Designing a minibinder against a phage antirepressor domain

A phenylalanine on one of the target's helices, with a leucine beside it and a proline just beyond, was the landmark of this binding site. From there the surface ran across to a group of strands. The target was the phage antirepressor N-terminal domain-containing protein of Escherichia coli, and the binder was a 78-residue minibinder. All structures and binding changes described here were computed, not measured.

Target sequence: MNSIAILEAVNTSYVPFNGQQIITAMAAGVAYVAMKPIVENLGMSWSTQQTKLMKQISKFNCVHMNMVAADGKLRKLLCLPLEKLSGWLFSINPEKVRA

Starting binder: NQIEFIRAVLRILKKQLKADKKAFKEIKKLKPKDFSKKDKKEFKKQKKKQLIRVKLAIKMNKELIKNYEKELKELEAQ

Backbone model:
């Protein structure tokens, strides 16, 4: 397994998307998106997609993002740069996406 | 600041949407010229699959832009 960078968010945003919240964060001058809500929004297995993303850390520049939620709790989320989101969508199996 | 962060997110999403729309147009005009019957069938299958992926990206980016535009307006009204 490639080691994964751990970054500290300096900004976060939660926006509604199909009954879930999409999470974006800024760290080191780059905007990131948390992938669990994206995968679950598509109706795909997070455990499967997380395993695949952990094998493709350098392809998608995956990071673990540490952020402090509004309740003061520390969250650690698997993220990729927002600019890579479409590239990731181009790589998934469309038969696994919820009809 | 938070306003500048949301503007950066929107800039990225809008750039991605423009690129996705261009990709859709380019994929749609691909033709299997000089392919065998078997290769034409496989080409059409892969083309359809990629169009689905690009349409998904377009749909997702459009909805995200809509919701981030709403957040930006709320922040600017404070």
């Amino acid at each position: 397994m490639n080691s994964i960078a751990i970054l500290e968010a300096v900004n976060t945003s939660y926006v509604p998307f199909n009954g879930q919240q999409i999470i974006t964060a800024m760290a080191a001058g780059v905007a990131y998106v948390a992938m669990k809500p994206i995968v679950e929004n598509l109706g795909m297995s997070w455990s499967t997609q997380q395993t695949k993303l952990m094998k493709q850390i350098s392809k998608f520049n995956c990071v673990h993002m540490n952020m402090v939620a509004a309740d003061g709790k520390l969250r650690k989320l698997l993220c990729l740069p927002l600019e890579k989101l479409s590239g990731w969508l181009f790589s998934i199996n469309p038969e696994k996406v919820r009809a | 600041n938070q306003i500048e962060f949301i503007r950066a997110v929107l800039r990225i999403l809008k750039k991605q949407l423009k690129a996705d729309k261009k990709a859709f147009k380019e994929i749609k005009k691909l033709k299997p010229k000089d392919f065998s019957k078997k290769d034409k069938k496989e080409f059409k299958k892969q083309k359809k699959k990629q169009l689905i992926r690009v349409k998904l990206a377009i749909k997702m980016n459009k909805e995200l832009i809509k919701n981030y535009e709403k957040e930006l307006k709320e922040l600017e009204a404070q």

The binder met the target with two helices. On the first, Q2 and F5 lay against the target's strands, V9, I12 and L13 gathered around target L82, and D20 hydrogen-bonded to target S86. On the second, R53 reached the landmark, target F90, while M60 and L64 covered target F17 and Y68 rested on the strands. Each trial altered the best design so far, called the reference, which at first was the starting binder. Substitutions always refer to binder residues.

Trial 1 combined V9D, L64F and N67I, and the predicted effect on binding was strongly negative. D9 put a carboxylate against the hydrophobic target L82, probably at a cost in lost hydration. F64 left target F17 for V15 and L85, and I67 could not keep the hydrogen bond to the backbone of target P16. Binder Q2 also lost its hydrogen bonds.

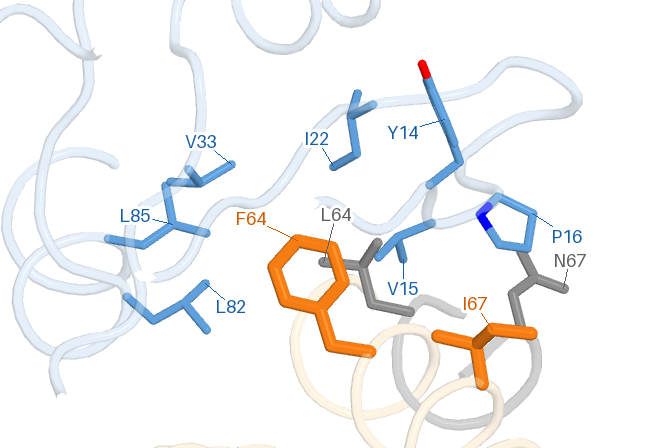
L64F and N67I near target V15, P16, I22 and L85, with old side chains gray, new ones orange and target residues blue. Throughout, dashed lines are the polar contacts of just the one model drawn; a bond that most other predictions lack is treated as absent in the text.

Trial 2 made Q2E, F5L and A57L, which were expected to weaken binding greatly. E2 gave up the hydrogen bonds to target N11 and the T12 backbone, and L5 no longer reached target T24. The bulkier L57 pressed against target S86, which may explain why binder N61 lost its hydrogen bond to that serine.

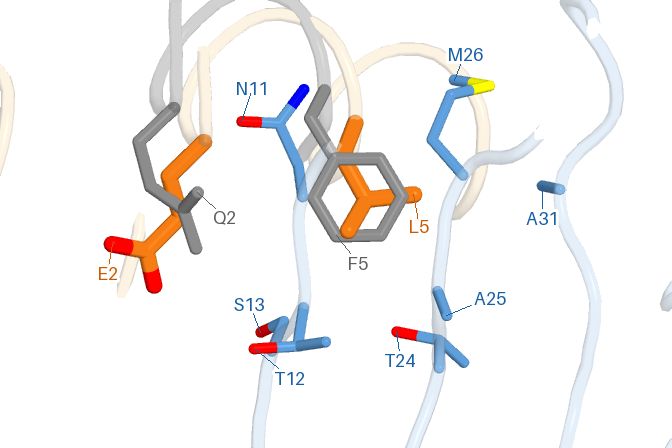
F5L and Q2E beside target N11, T12, S13 and T24.

Trial 3 introduced N1S and V54A: predicted binding improved over the reference. Residue 1 still only grazed target N11, and A54 lay against target F90 as the valine had. Elsewhere, binder M60 gained contact with target L89, and binder N67 with target V15. A smaller residue at 54 may have let the helix settle closer, but neither change was tested alone. This design became the reference.

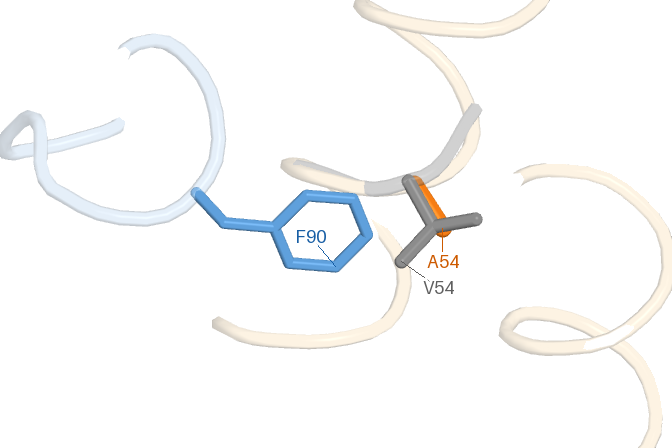
V54A beside target F90.

In trial 4, the Q16L, R53F and E63G mutant was modelled to bind far less avidly than the reference. The arginine had hydrogen-bonded to the backbone of target F90 and I92, whereas F53, with no side-chain donor, lay against target M44 instead. L16 lost a hydrogen bond to the backbone of target L82, and G63 nearly let go of target F17. Glycine may also have destabilized the helix.

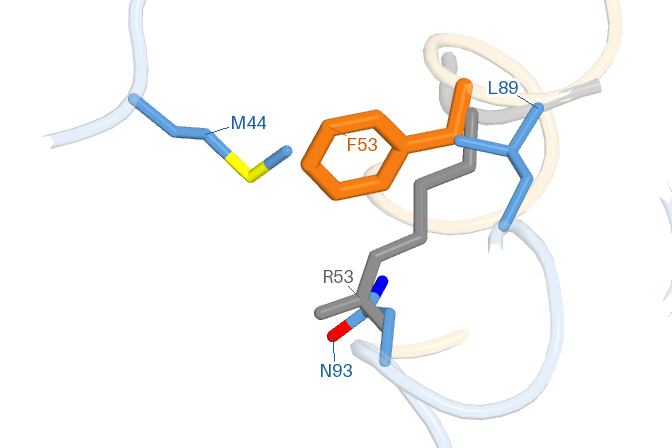
R53F with target M44, L89 and N93, the old binder overlaid on the new pose.

Trial 5 brought together I12F, Q16P and R53F, and the computed effect was strongly negative. The binder could not be placed reliably on the target, so contacts offered no explanation. Proline lacks the backbone hydrogen that a helix needs, which made P16 one plausible cause.

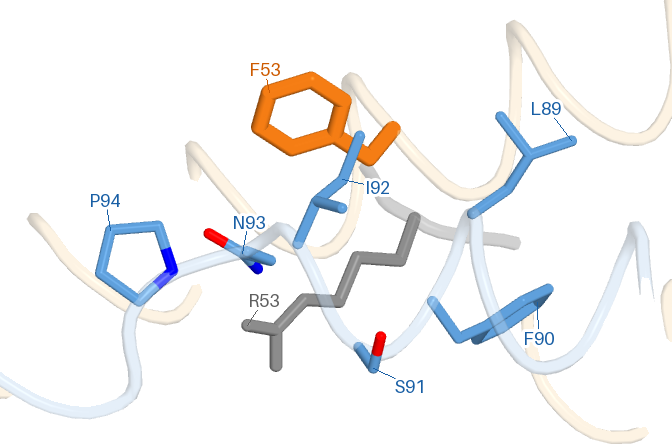
R53F with target F90, I92 and P94.

Trial 6 paired Q50V with R53M, and the prediction was that binding stayed about the same. Residue 50 lost only a glancing contact with target F90. M53 gave up the arginine's backbone hydrogen bonds but lay among target L89, I92, P94 and V97. Hydrophobic packing by a flexible side chain apparently could compensate for those bonds.

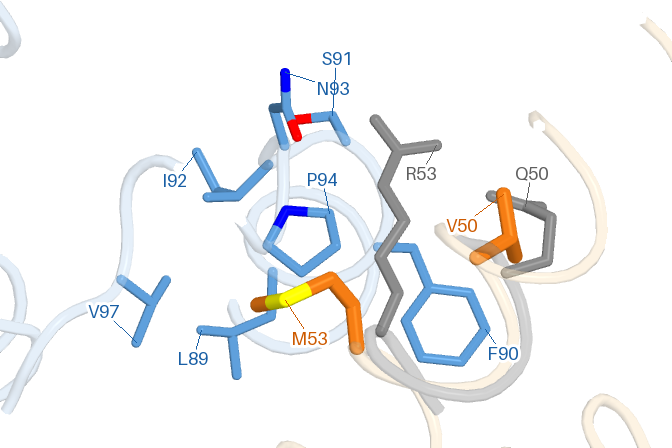
R53M and Q50V with target L89, F90, I92, P94 and V97.

Trial 7 made F5L, L64Q and Y68E: modelled binding deteriorated sharply. L5 again fell short of target T24, and E68 lost both the tyrosine's packing and its hydrogen bond there. Q64 stayed against target F17 and I22, where a polar amide was probably a poor match. Binder Q2 and N61 lost their hydrogen bonds as well.

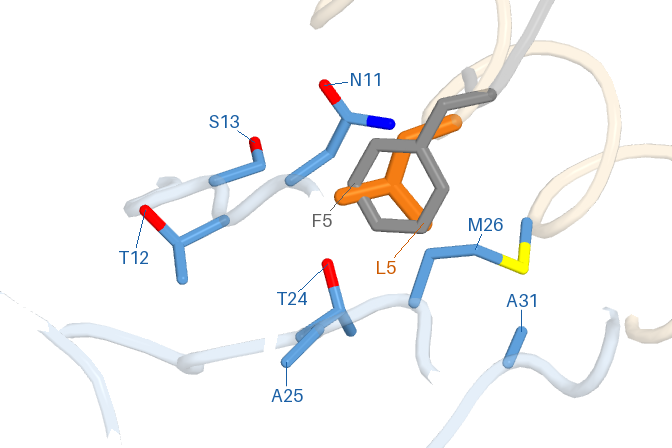
F5L among target N11, S13, T24 and M26.

In trial 8, the K49E and R53E mutant was expected to bind less avidly than the reference. Both glutamates hydrogen-bonded to target N93, and E53 formed a salt bridge with target K96. However, the bonds to the backbone of target F90 and I92 disappeared, and binder residues 49, 52 and 53 all left target P94. The new polar contacts seemingly did not repay those losses.

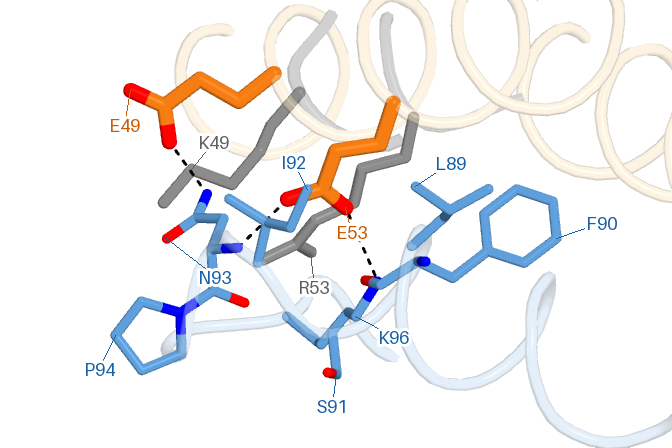
R53E and K49E with target F90, N93, P94 and K96.

Trial 9 combined L13A and E63K, with a roughly neutral predicted effect. A13 no longer reached target L82, which binder V9 and I12 still covered. K63 leaned on target F17 as the glutamate had, suggesting that this contact depended little on charge.

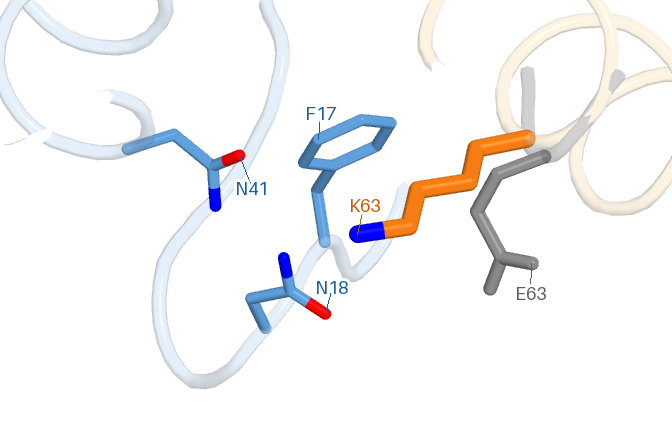
E63K near target F17, N18 and N41.

Trial 10 made Q16N and K49D, which were expected to leave binding essentially unchanged. The shorter N16 lost contact with target E83 but kept the hydrogen bond to the backbone of target L82. D49 stayed against target P94 despite its reversed charge, hinting that the setback in trial 8 owed more to position 53.

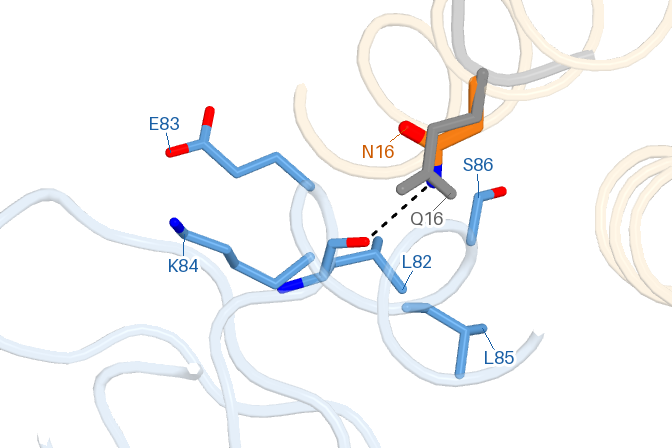
Q16N beside target L82, E83 and S86.

Trial 11 introduced F5N, R53T and E63V: computed binding fell far below that of the reference. The binder shifted on the target. N5 traded the phenylalanine's broad footprint for target G29 alone, and binder Q2 lost its hydrogen bonds. T53 bonded to target N93 in place of the F90 and I92 backbone, while V63 remained on target F17. With so much moving, no single cause stood out.

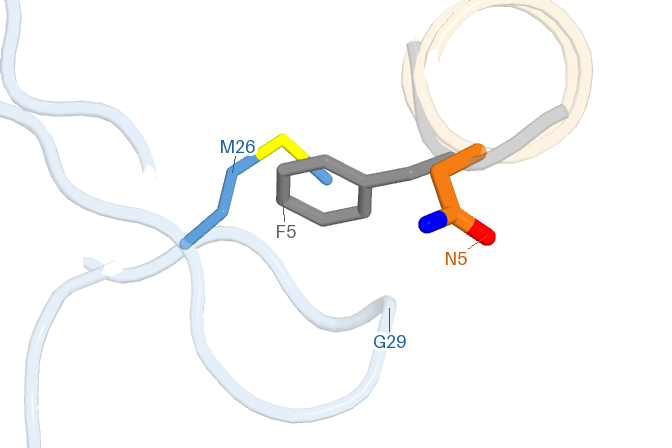
F5N with target M26 and G29, the old binder overlaid on the new pose.

In trial 12, the R53Q, L56I and N67A mutant was predicted to bind more avidly than the reference. Glutamine's amide donates hydrogen bonds without carrying a charge, and Q53 kept the arginine's bonds to the backbone of target F90 and I92, along with its packing. I56 touched target P94 as well as V97. A67 exchanged contacts with target V15 and P16 for packing against F17. Any of the three could have supplied the gain, and all were carried into the new reference.

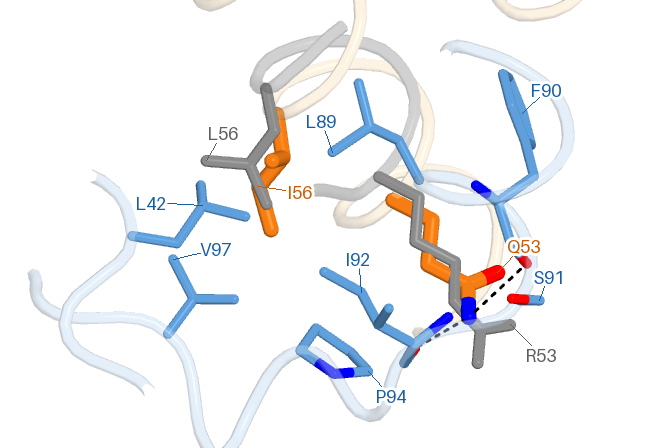
R53Q and L56I with target F90, I92, P94 and V97.

Trial 13 paired F5A with E63D, and the modelled effect was about neutral. D63 stayed on target F17, but A5 lost almost all of the ring's contacts with the strands. Binder V9 and Y68 picked up packing against target T24, and binder Q2 bonded to target S13, perhaps in compensation. A residue with a broad footprint was thus not necessarily indispensable.

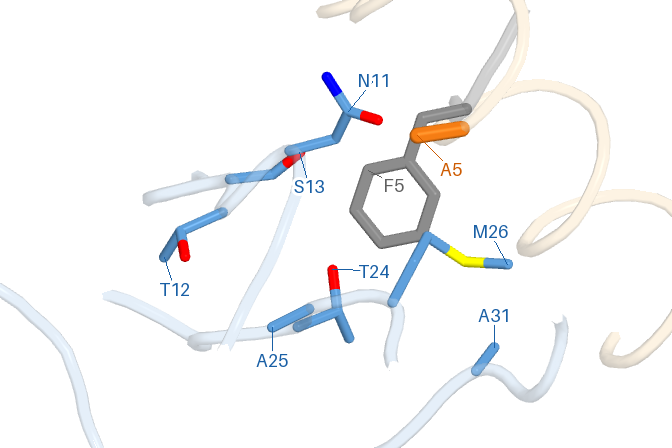
F5A among target N11, S13, T24 and M26.

Trial 14 made F5W and Q53E, and the prediction was much weaker binding. W5 reached target A31 but left T12 and S13. E53 still lay against target F90 and P94 but lost the backbone hydrogen bonds. Glutamate has nearly the shape of glutamine yet cannot donate to a carbonyl oxygen, a likely penalty, although the larger ring may also have contributed.

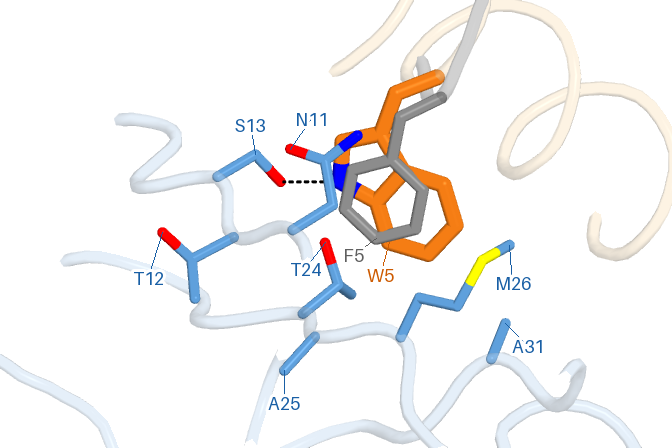
F5W among target N11, T24, M26 and A31.

Trial 15 introduced D20G and L64V: predicted binding deteriorated relative to the reference. G20 lost the hydrogen bond to target S86, and the shorter V64 kept target F17 but no longer reached I22. New bonds from binder Q16 to the target backbone apparently did not make up the difference.

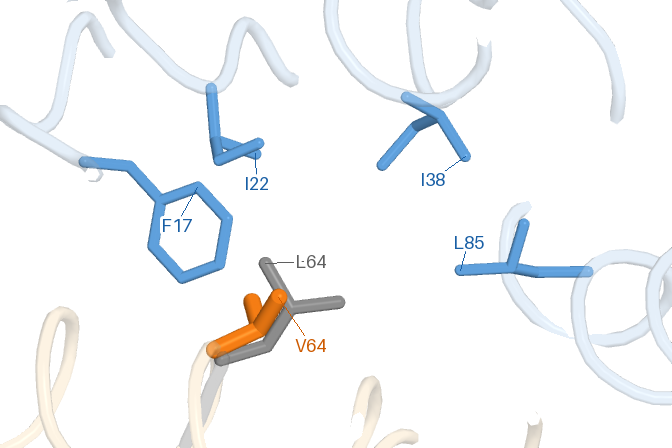
L64V with target F17, I22, I38 and L85.

In trial 16, the V9F and Q53M mutant was expected to bind far less avidly than the reference. M53 replaced the backbone hydrogen bonds with the same packing seen in trial 6. F9 spread from target L82 onto T24, M26 and A31, while binder F5 lost target S13 and T24. Crowding by the new ring was a reasonable suspect, since methionine had been tolerated earlier, though then as a replacement for arginine.

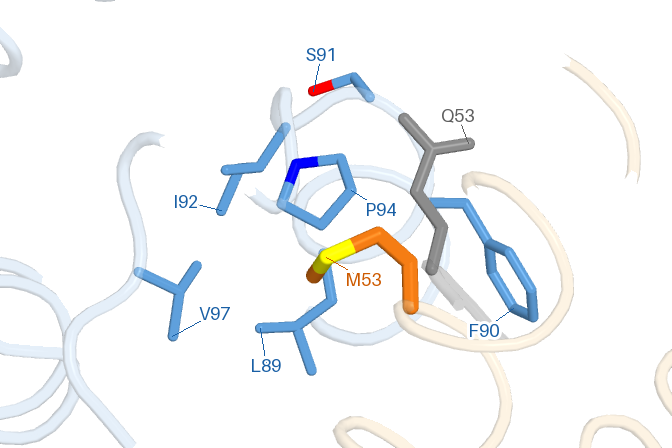
Q53M with target L89, I92, P94 and V97.

Trial 17 combined Q2E, Q53F and E71L, and the computed effect was strongly negative. E2 lost the hydrogen bond to the backbone of target T12. F53 lay along target F90, I92, N93 and P94 without the glutamine's hydrogen bonds, and L71 only brushed target V15, where the glutamate had packed. Removing backbone bonds at both ends of the interface probably mattered.

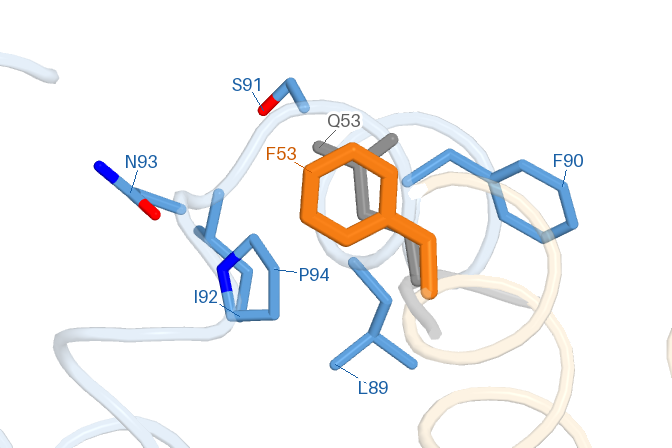
Q53F with target F90, I92, N93 and P94.

The best design overall came from trial 12 and carried N1S, R53Q, V54A, L56I and N67A. It was predicted to bind better than the starting binder, and its interface was modelled with confidence.

Final binder: SQIEFIRAVLRILKKQLKADKKAFKEIKKLKPKDFSKKDKKEFKKQKKKQLIQAKIAIKMNKELIKAYEKELKELEAQ

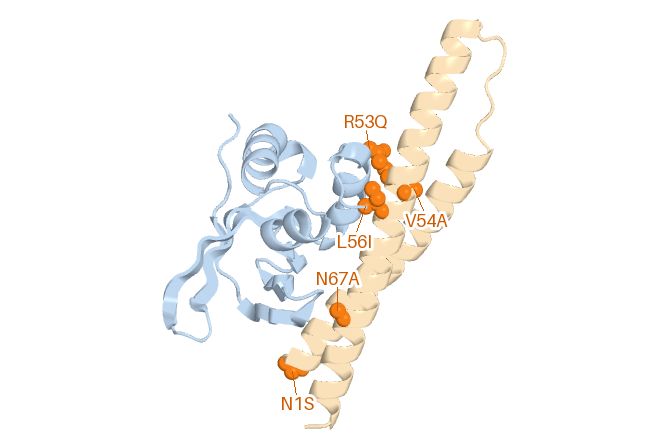
The final complex, with the target pale blue, the binder pale orange and side chains that differ from the start as orange spheres.

Taken together, the predictions favored a hydrophobic middle with hydrogen bonds at either end. At binder position 53, the best design offered a glutamine donor to the backbone of target F90 and I92. Arginine made the same bonds and methionine was tolerated once, whereas glutamate, phenylalanine and threonine appeared only in poorer designs. Nearby, the favored arrangement put alanines at 54 and 57 against target F90, isoleucine at 56 against target P94 and V97, and M60 and L64 over target F17. Binder Q2 held the backbone of target T12, binder D20 and N61 held target S86, and binder Y68 held target T24. Designs that lost any of these bonds fared worse.

The predictions tolerated some change at binder positions 13, 16, 49 and 63, and even alanine at 5, although other replacements at 5 accompanied large setbacks. Because substitutions always came in groups, these preferences remained inferences. They argued against charge or bulk at 9, replacing the leucine at 64, and putting glycine or proline into the interface helices.